Scientist: What surface does this 93-residue minibinder cover on its target, a VOC family protein from Alphaproteobacteria?

Target: MSDFVSGISPLYVDHLAVTTAEFEPCLRDYLAMPGARISRGPGFNDQQMVRFAFVQLADGFRVEILGLPETGDSPIMAHVERGGGAYHLCYAVADIDASLERAQAAGARVVVPPKPDPAHDGRPVAFLIHPAHGLVELVAAWPTMAAPAAAPAKASPVPTAPAAPSSAEAQPELVAAFRTVLRKLSTEEVTEARFGDAPGWDSLAHLQLVMEVERRLGIRIPTREMGNLTSFAAFAAHVEKILA

Starting binder: MTRLEKLLENLREELEFFKKELKDEIESIEFYEEIYLVSVRVKKGESIEKIAKLFLWLFERVGVSPENVRILIQEGGFIAFIENDELIEELKR

Modelled complex:
């Protein structure tokens, strides 16, 4: 009966989960600790119906902050209503199926069977309840020799454009912007390009075009005007007006 | 209104525009104003990197230079947030 912890064969404590009625303020408070950083999220886990964020403390210990969804039921509702706070420990295990088998032999009941979990980079996660230990989470440990998958990386900055050209100099740069985004168009095809006709000119490409034009020409296109720029000719006319 | 309050107002407006323009590419956008963070879920089959670059540009449009924005790529999406306490304090003045 008291072989539960030895039966799950924990490698380490992966994190402590806490619940809160005030997700964003709680997250901010944890991030105020020296050396604390976001290691995952914030986001929504629709499998578990919780808002989540992982904060890694300076010593490497992780706290998972769990909040209620905006709508719908959540398994954490009752805990939050009782004041929130510390909720459960998660143990990393080498073999989640074997750990579950031994935990059940020690008196635990599986309440959530192993499933890939998006908040844990797709690693299988299971939940158990035991009369002496309460709610316990298991996560499959990282593969042997693997580092955590989502090491934070700062995205490369978008290069700043040179100083704005004169109106006479703008058309070659505008053609270059179009060819950068709409790679299948020739120089001749670019000048006749229209939204909805030109290959590859969808909504995503449209925003990329505006971004590229702004960068190359050193201009700003008002957000309310972006929808009116539905052809190369429309871009050219707008650019001429700005640079005049 | 402080420069920070104006920045947050402009960011909200740009985020609403992006929600509409990218409705076929993005599952959701959540804005965490107290930590200056945008959390984006991207639909399957879409390029997370291309969309994240557009959000870096979005911050630039509201006056935050790219060197002050951190992008973290995650499964199914990314987060983008202002990572410069000195800048935030300056904007509050």
């Amino acid at each position: 009966m008291s072989d539960f912890v030895s039966g799950i064969s924990p490698l380490y404590v992966d994190h402590l989960a806490v619940t809160t009625a005030e997700f964003e303020p709680c997250l901010r408070d944890y991030l105020a600790m020296p050396g604390a950083r976001i290691s995952r999220g914030p986001g929504f886990n629709d499998q578990q119906m919780v808002r989540f964020a992982f904060v890694q403390l300076a010593d490497g210990f992780r706290v998972e902050i769990l909040g209620l969804p905006e709508t719908g039921d959540s398994p954490i509702m009752a805990h939050v209503e009782r004041g929130g706070g510390a909720y459960h420990l998660c143990y990393a295990v080498a073999d989640i199926d074997a750990s579950l088998e031994r935990a059940q032999a020690a008196g635990a009941r599986v309440v959530v069977p192993p499933k890939p979990d998006p908040a844990h980079d797709g690693r299988p996660v299971a939940f158990l309840i035991h009369p002496a230990h309460g709610l316990v989470e298991l996560v499959a440990a990282w593969p042997t020799m693997a580092a955590p998958a989502a090491a934070p990386a700062k995205a490369s900055p978008v290069p700043t454009a040179p100083a704005a050209p004169s109106s006479a100099e703008a058309q070659p740069e505008l053609v270059a912007a179009f060819r950068t985004v709409l790679r299948k168009l020739s120089t001749e095809e670019v000048t006749e390009a229209r939204f909805g006709d030109a290959p590859g000119w969808d909504s995503l490409a449209h925003l990329q075009l505006v971004m590229e034009v702004e960068r190359r020409l050193g201009i700003r296109i008002p957000t309310r005007e972006m929808g009116n720029l539905t052809s190369f000719a429309a871009f050219a006319a707008h650019v001429e007006k700005i640079l005049a | 209104m402080t420069r920070l309050e104006k920045l947050l107002e402009n960011l909200r407006e740009e985020l609403e525009f992006f929600k509409k323009e990218l409705k076929d590419e993005i599952e959701s956008i959540e804005f965490y104003e107290e930590i200056y963070l945008v959390s984006v879920r991207v639909k399957k089959g879409e390029s997370i990197e291309k969309i994240a670059k557009l959000f870096l540009w979005l911050f630039e449009r509201v006056g935050v230079s790219p060197e002050n924005v951190r992008i973290l790529i995650q499964e199914g999406g990314f987060i983008a947030f202002i990572e410069n306490d000195e800048l935030i304090e300056e904007l509050k003045r």

Colleague: Mainly two patches. The binder's helices lie against a helical region that includes target Leu204, Leu207, Met211 and Glu214. Its strands and loops cover target residues from Phe23 to Pro42 and reach a loop around Lys154. The structures and outcomes here are all model predictions, with no experiment behind them.

Scientist: What does Leu54→Tyr do in the binder's second helix?

Colleague: It is predicted to diminish binding greatly. Leu54 nestles against target Leu207, Gln208 and Met211, and the tyrosine variant cannot be placed reliably. The larger, polar-tipped ring may not fit there. The starting sequence remains our working design, the one each round builds on.

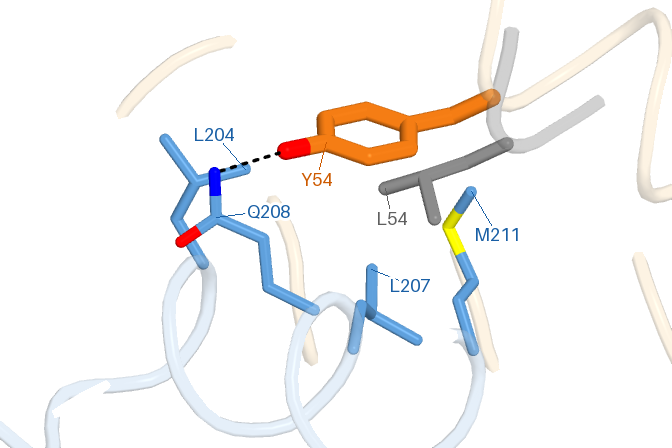
Binder Leu54→Tyr, with the old side chain gray, the new one orange, and target Leu204, Leu207, Gln208 and Met211 blue. In every panel, a dashed line is a polar contact in that particular model; the text follows the consensus of the predictions, so the two can differ.

Scientist: And Trp57→Arg in that helix, with Gln74→Thr in the third strand?

Colleague: That pair scores far below the working design. Trp57 touches target Leu207, Val210, Met211 and Met226 and hydrogen-bonds to Glu214, while Gln74 meets target Arg40 and Gly41. No dependable arrangement emerges afterward. Putting a charge on a largely oily patch is a plausible cause, but either substitution could contribute.

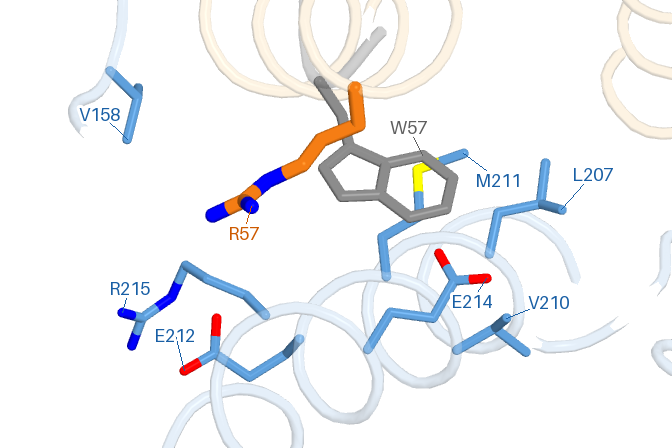
Binder Trp57→Arg among target residues including Leu207, Val210, Met211 and Glu214.

Scientist: How does the loop substitution Ile35→Asp fare?

Colleague: It ranks worse. Ile35 rests on target Leu27, Arg28 and Leu31, whereas aspartate finds no lasting partner. The binder shifts, and its Tyr32 leaves target Phe23, Glu24 and Pro42. This spot seems to prefer a nonpolar side chain despite the nearby arginine.

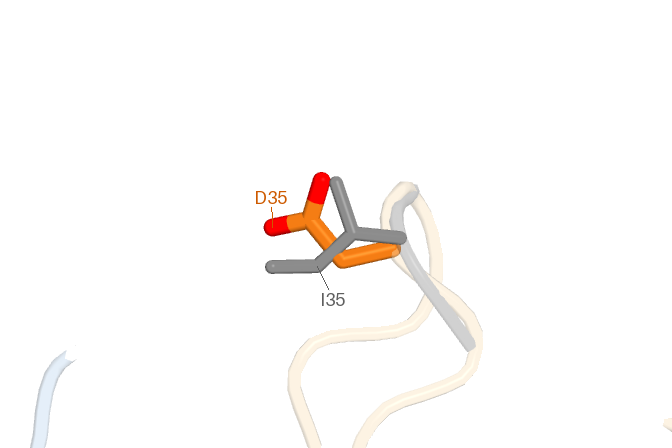
Binder Ile35→Asp, with the old binder overlaid on the new pose and no target residue near enough to draw.

Scientist: What about Glu21→Ala in the first helix and Leu37→Ile in the second strand?

Colleague: Together they underperform in silico. Glu21 only grazes target Ser203 and Leu207, and Leu37 sits on target Pro42. The variant's placement is uncertain, so the contacts cannot say which change matters.

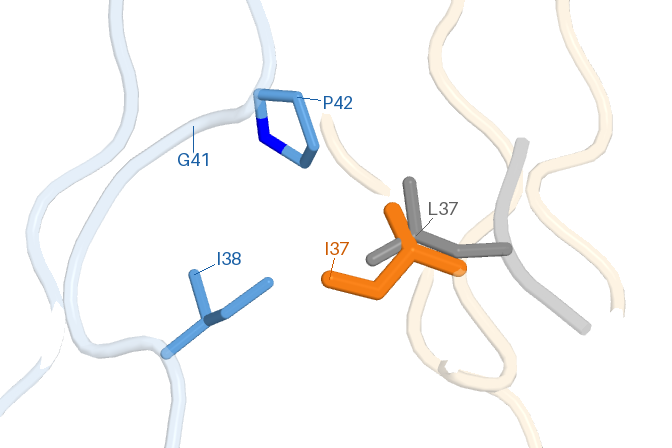
Binder Leu37→Ile beside target Ile38, Gly41 and Pro42.

Scientist: And Phe17→Leu in the first helix?

Colleague: It is expected to be a weaker binder. The ring spans target Leu207, Thr223 and Met226, and with leucine there is no trustworthy placement. Leucine is also hydrophobic, but perhaps too small to bridge them.

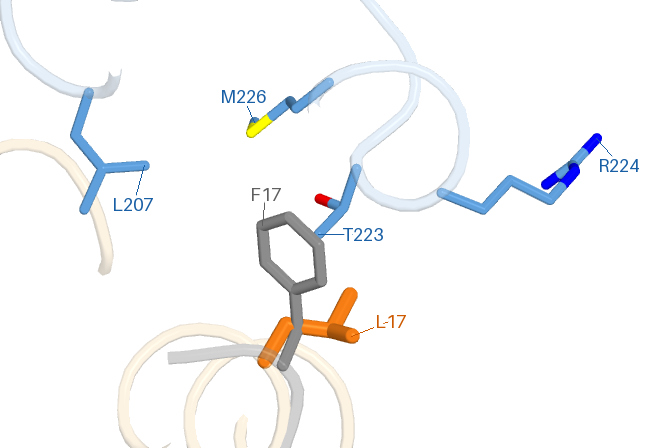
Binder Phe17→Leu with target Leu207, Thr223, Arg224 and Met226.

Scientist: This round pairs two loop substitutions, Glu25→Ile and Ile35→Met. What happens?

Colleague: The ranking is about the same, so neither is kept. Ile25 still touches target Leu204 and removes a negative charge near target Asp202. Met35 keeps target Leu27 and Arg28 but trades Leu31 for Glu24. Gains and losses may cancel.

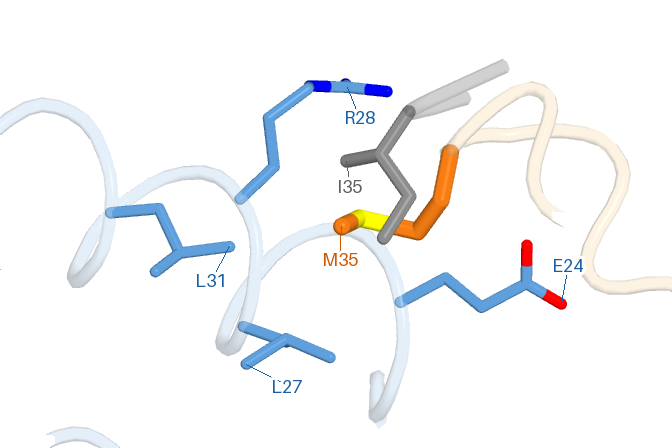
Binder Ile35→Met with target Glu24, Leu27, Arg28 and Leu31.

Scientist: What about Glu25→His?

Colleague: It is predicted to boost binding, and joins the working design. Histidine stays against target Leu204 and replaces the like-charge encounter with target Asp202 with a hydrogen bond. Binder Lys50 also reaches target Leu204 and Gln208. Isoleucine removed the charge without a gain, so the hydrogen bond may matter, though Met35 clouds that comparison.

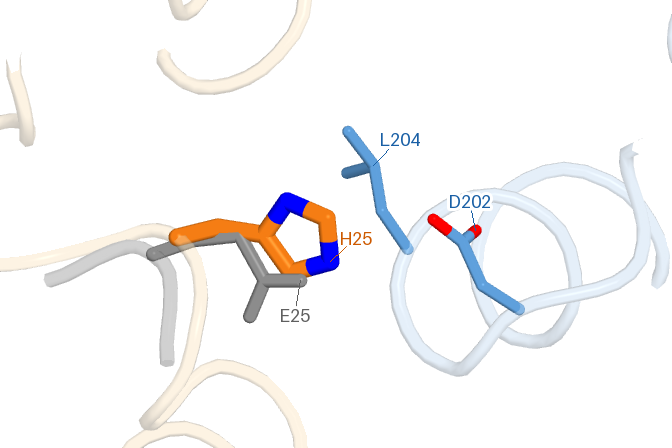
Binder Glu25→His beside target Asp202 and Leu204.

Scientist: And Glu67→Tyr, in another loop?

Colleague: It scores level with the working design and is set aside. Both side chains merely brush target Lys154, so the ring apparently has little to hold.

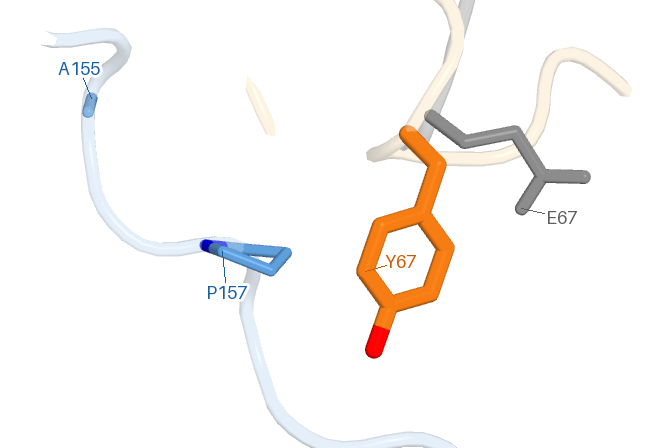
Binder Glu67→Tyr near target Ala155 and Pro157.

Scientist: How does Phe17→Leu do alongside Ile35→Val?

Colleague: The combination ranks worse. Leu17 keeps target Thr223 but loses Leu207 and Met226, while Val35 keeps target Leu27 and Arg28 but loses Leu31. Both smaller side chains cover less hydrophobic surface. Since Leu17 already underperforms alone, valine's share is unclear.

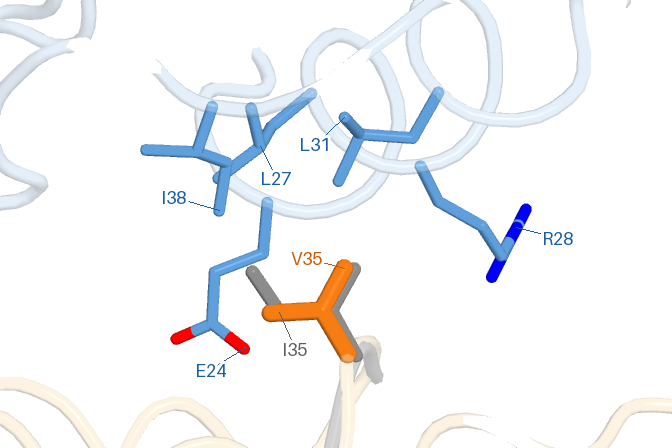
Binder Ile35→Val with target Glu24, Leu27, Arg28, Leu31 and Ile38.

Scientist: What of Glu67→Ser and Glu83→Phe, both in loops?

Colleague: Predicted binding is essentially unchanged, and neither carries forward. Both positions let go of target Lys154, including Glu83's backbone hydrogen bond. New salt bridges, from binder Glu30 to target Arg51 and binder Arg41 to target Asp46, might compensate.

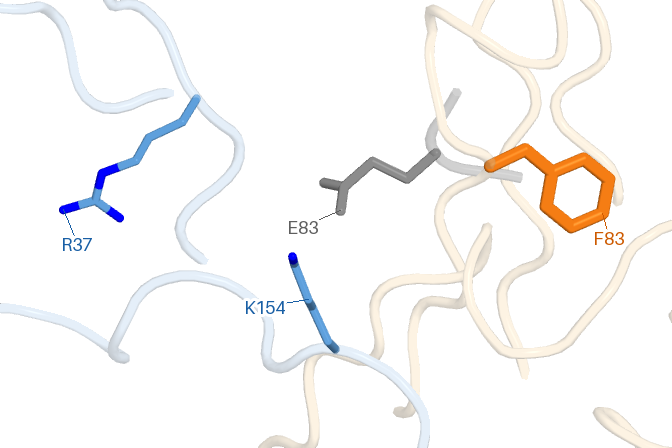
Binder Glu83→Phe with target Arg37 and Lys154.

Scientist: And Glu83→Phe with Gln74→Glu?

Colleague: That variant scores below the working design. Glu74 keeps the hydrogen bond to target Gly41's backbone and adds a salt bridge to target Arg40, while Phe83 again loses target Lys154. Binder Glu34 also loses its backbone bond to target Glu24. The previous round points suspicion at Glu74 without isolating it, and its own contacts don't explain the drop.

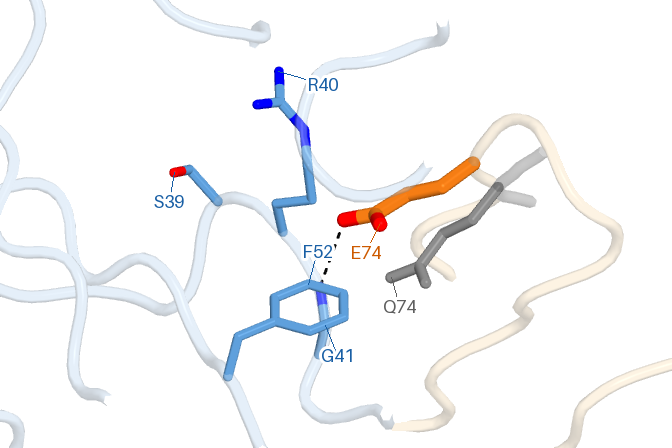
Binder Gln74→Glu with target Ser39, Arg40, Gly41 and Phe52.

Scientist: What about Glu21→Gln with Leu72→Asp in the third strand?

Colleague: They outperform the working design in silico, and both are kept. Gln21 retains target Leu207, settles against target Ser203 and adds a hydrogen bond to its backbone. An amide can donate such a bond, which a carboxylate cannot. Leu72 only skims target Ile38, and Asp72 has no stable contact here. Gln21 therefore looks the likelier contributor, but the two aren't separated.

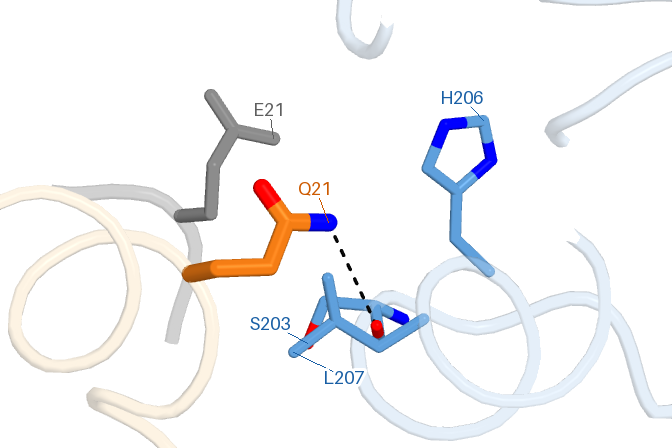
Binder Glu21→Gln beside target Ser203, His206 and Leu207.

Scientist: And Ile71→Phe in that strand, with Glu75→Val in the following loop?

Colleague: They rank about even with the working design, which stays as it is. Either residue at 71 makes only glancing contact around target Ala151 and Pro152, and either at 75 touches target Asp121. The extra hydrophobic surface seems to find little use.

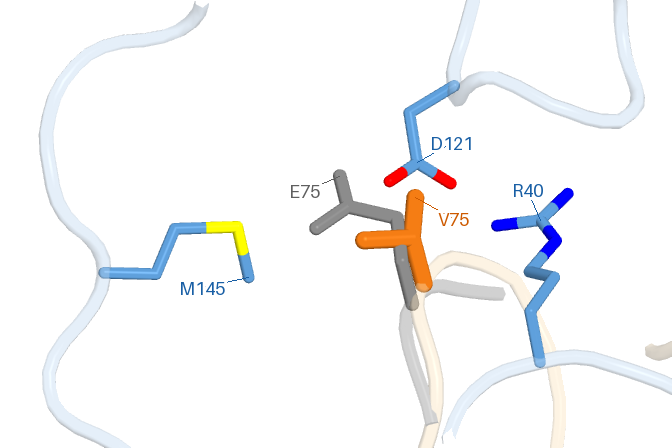
Binder Glu75→Val with target Arg40, Asp121 and Met145.

Scientist: What do Phe18→Leu and Arg61→Tyr do, in the first and second helices?

Colleague: The result is expected to be a much weaker binder. Arg61 forms a salt bridge with target Glu214, hydrogen-bonds to target Thr223 and the Ile221 backbone, and lies against target Arg220 and Met226. Tyrosine retains only Arg220 and Ile221. Leu18 also largely withdraws from target Leu207, which binder Trp57 loses too. Both the polar network and the packing may count.

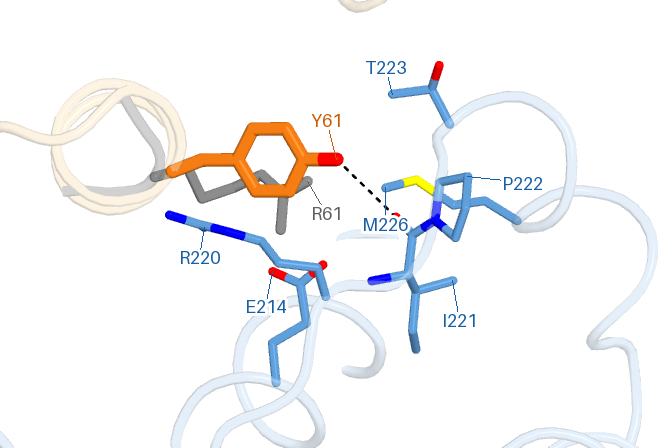
Binder Arg61→Tyr among target residues including Glu214, Arg220, Ile221, Thr223 and Met226.

Scientist: How about Glu14→Asp in the first helix and Tyr32→Lys in the first strand?

Colleague: They are predicted to diminish binding. The shorter Asp14 keeps its hydrogen bond to target Thr223 but loses the packing. Tyr32 covers target Phe23, Glu24 and Pro42 and bonds to the Gly43 backbone. Lysine gives that up and sits near the likewise positive target Arg51, plausibly the greater cost.

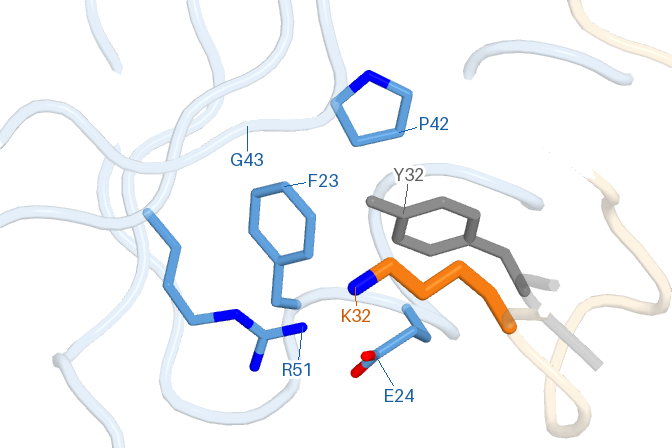
Binder Tyr32→Lys with target Phe23, Glu24, Pro42, Gly43 and Arg51.

Scientist: And Ile79→Val in the fourth strand, with Asp85→Glu in the third helix?

Colleague: This pair scores above the working design and carries forward. Valine touches target Ile38 just as isoleucine does. Asp85 has no regular partner, but Glu85, one carbon longer, forms a salt bridge with target Arg28. Binder Arg41 gains another with target Asp121. The added reach is a reasonable explanation, though neither substitution appears alone.

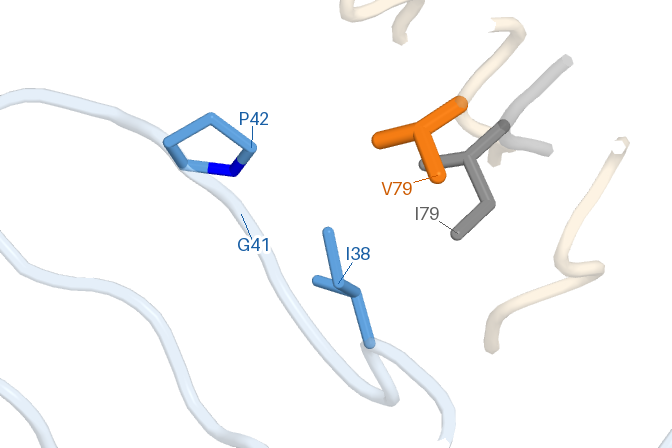
Binder Ile79→Val beside target Ile38, Gly41 and Pro42.

Scientist: What about Tyr36→Leu in the second strand, with Gln74→Glu?

Colleague: That design underperforms in silico. Position 36 loses only a faint touch on target Arg28. Gln74 now hydrogen-bonds to the backbones of target Ile38 and Gly41, and glutamate exchanges those for the Arg40 backbone. Binder Arg41 also loses target Arg40 and Asp121. Both rounds with Glu74 fall behind, suggesting the neutral amide suits this spot, although each includes another change.

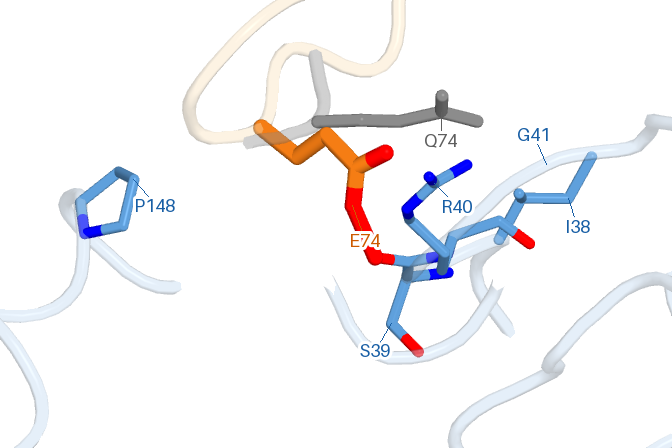
Binder Gln74→Glu with target Ile38, Ser39, Arg40, Gly41 and Pro148.

Scientist: Which design comes out best overall?

Colleague: The one carrying Glu21→Gln, Glu25→His, Leu72→Asp, Ile79→Val and Asp85→Glu. It ranks far better than the start, and its interface is predicted with confidence.

Final binder: MTRLEKLLENLREELEFFKKQLKDHIESIEFYEEIYLVSVRVKKGESIEKIAKLFLWLFERVGVSPENVRIDIQEGGFVAFIENEELIEELKR

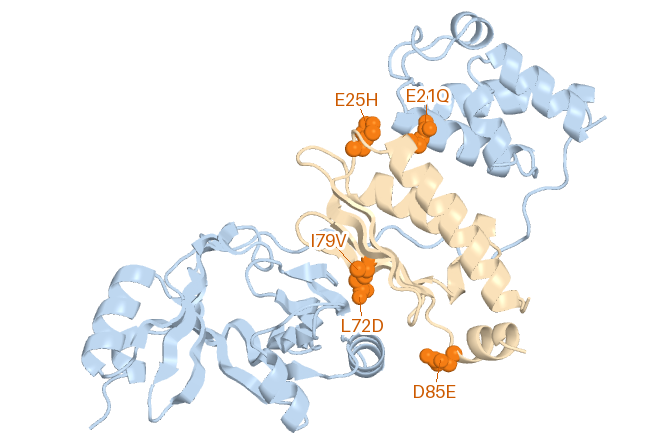
The final complex, with the target pale blue, the binder pale orange and side chains that differ from the start as orange spheres.

Scientist: So what does this target want from a binder?

Colleague: The predictions favor well-fitted hydrophobic side chains over target Leu207, Met211 and Met226, supplied by binder Phe17, Phe18, Leu54 and Trp57, with Arg61 bonding to target Glu214 and Thr223 alongside. On the other patch, they favor an aromatic Tyr32, a nonpolar residue at 35 and an amide at 74 in the binder.

Around those contacts, they favor polar groups that reach a partner: binder Gln21 for target Ser203 and binder Glu85 for target Arg28. They also prefer histidine to glutamate at binder position 25, although its bond to target Asp202 is absent from the final model. Only positions 17, 25, 35 and 54 are varied alone, so the other preferences are less certain.

The predictions argue against shrinking binder Phe17, putting tyrosine at 54 or 61, or placing a charge at 32, 35, 57 or 74, even when, as at 74, it can make a salt bridge.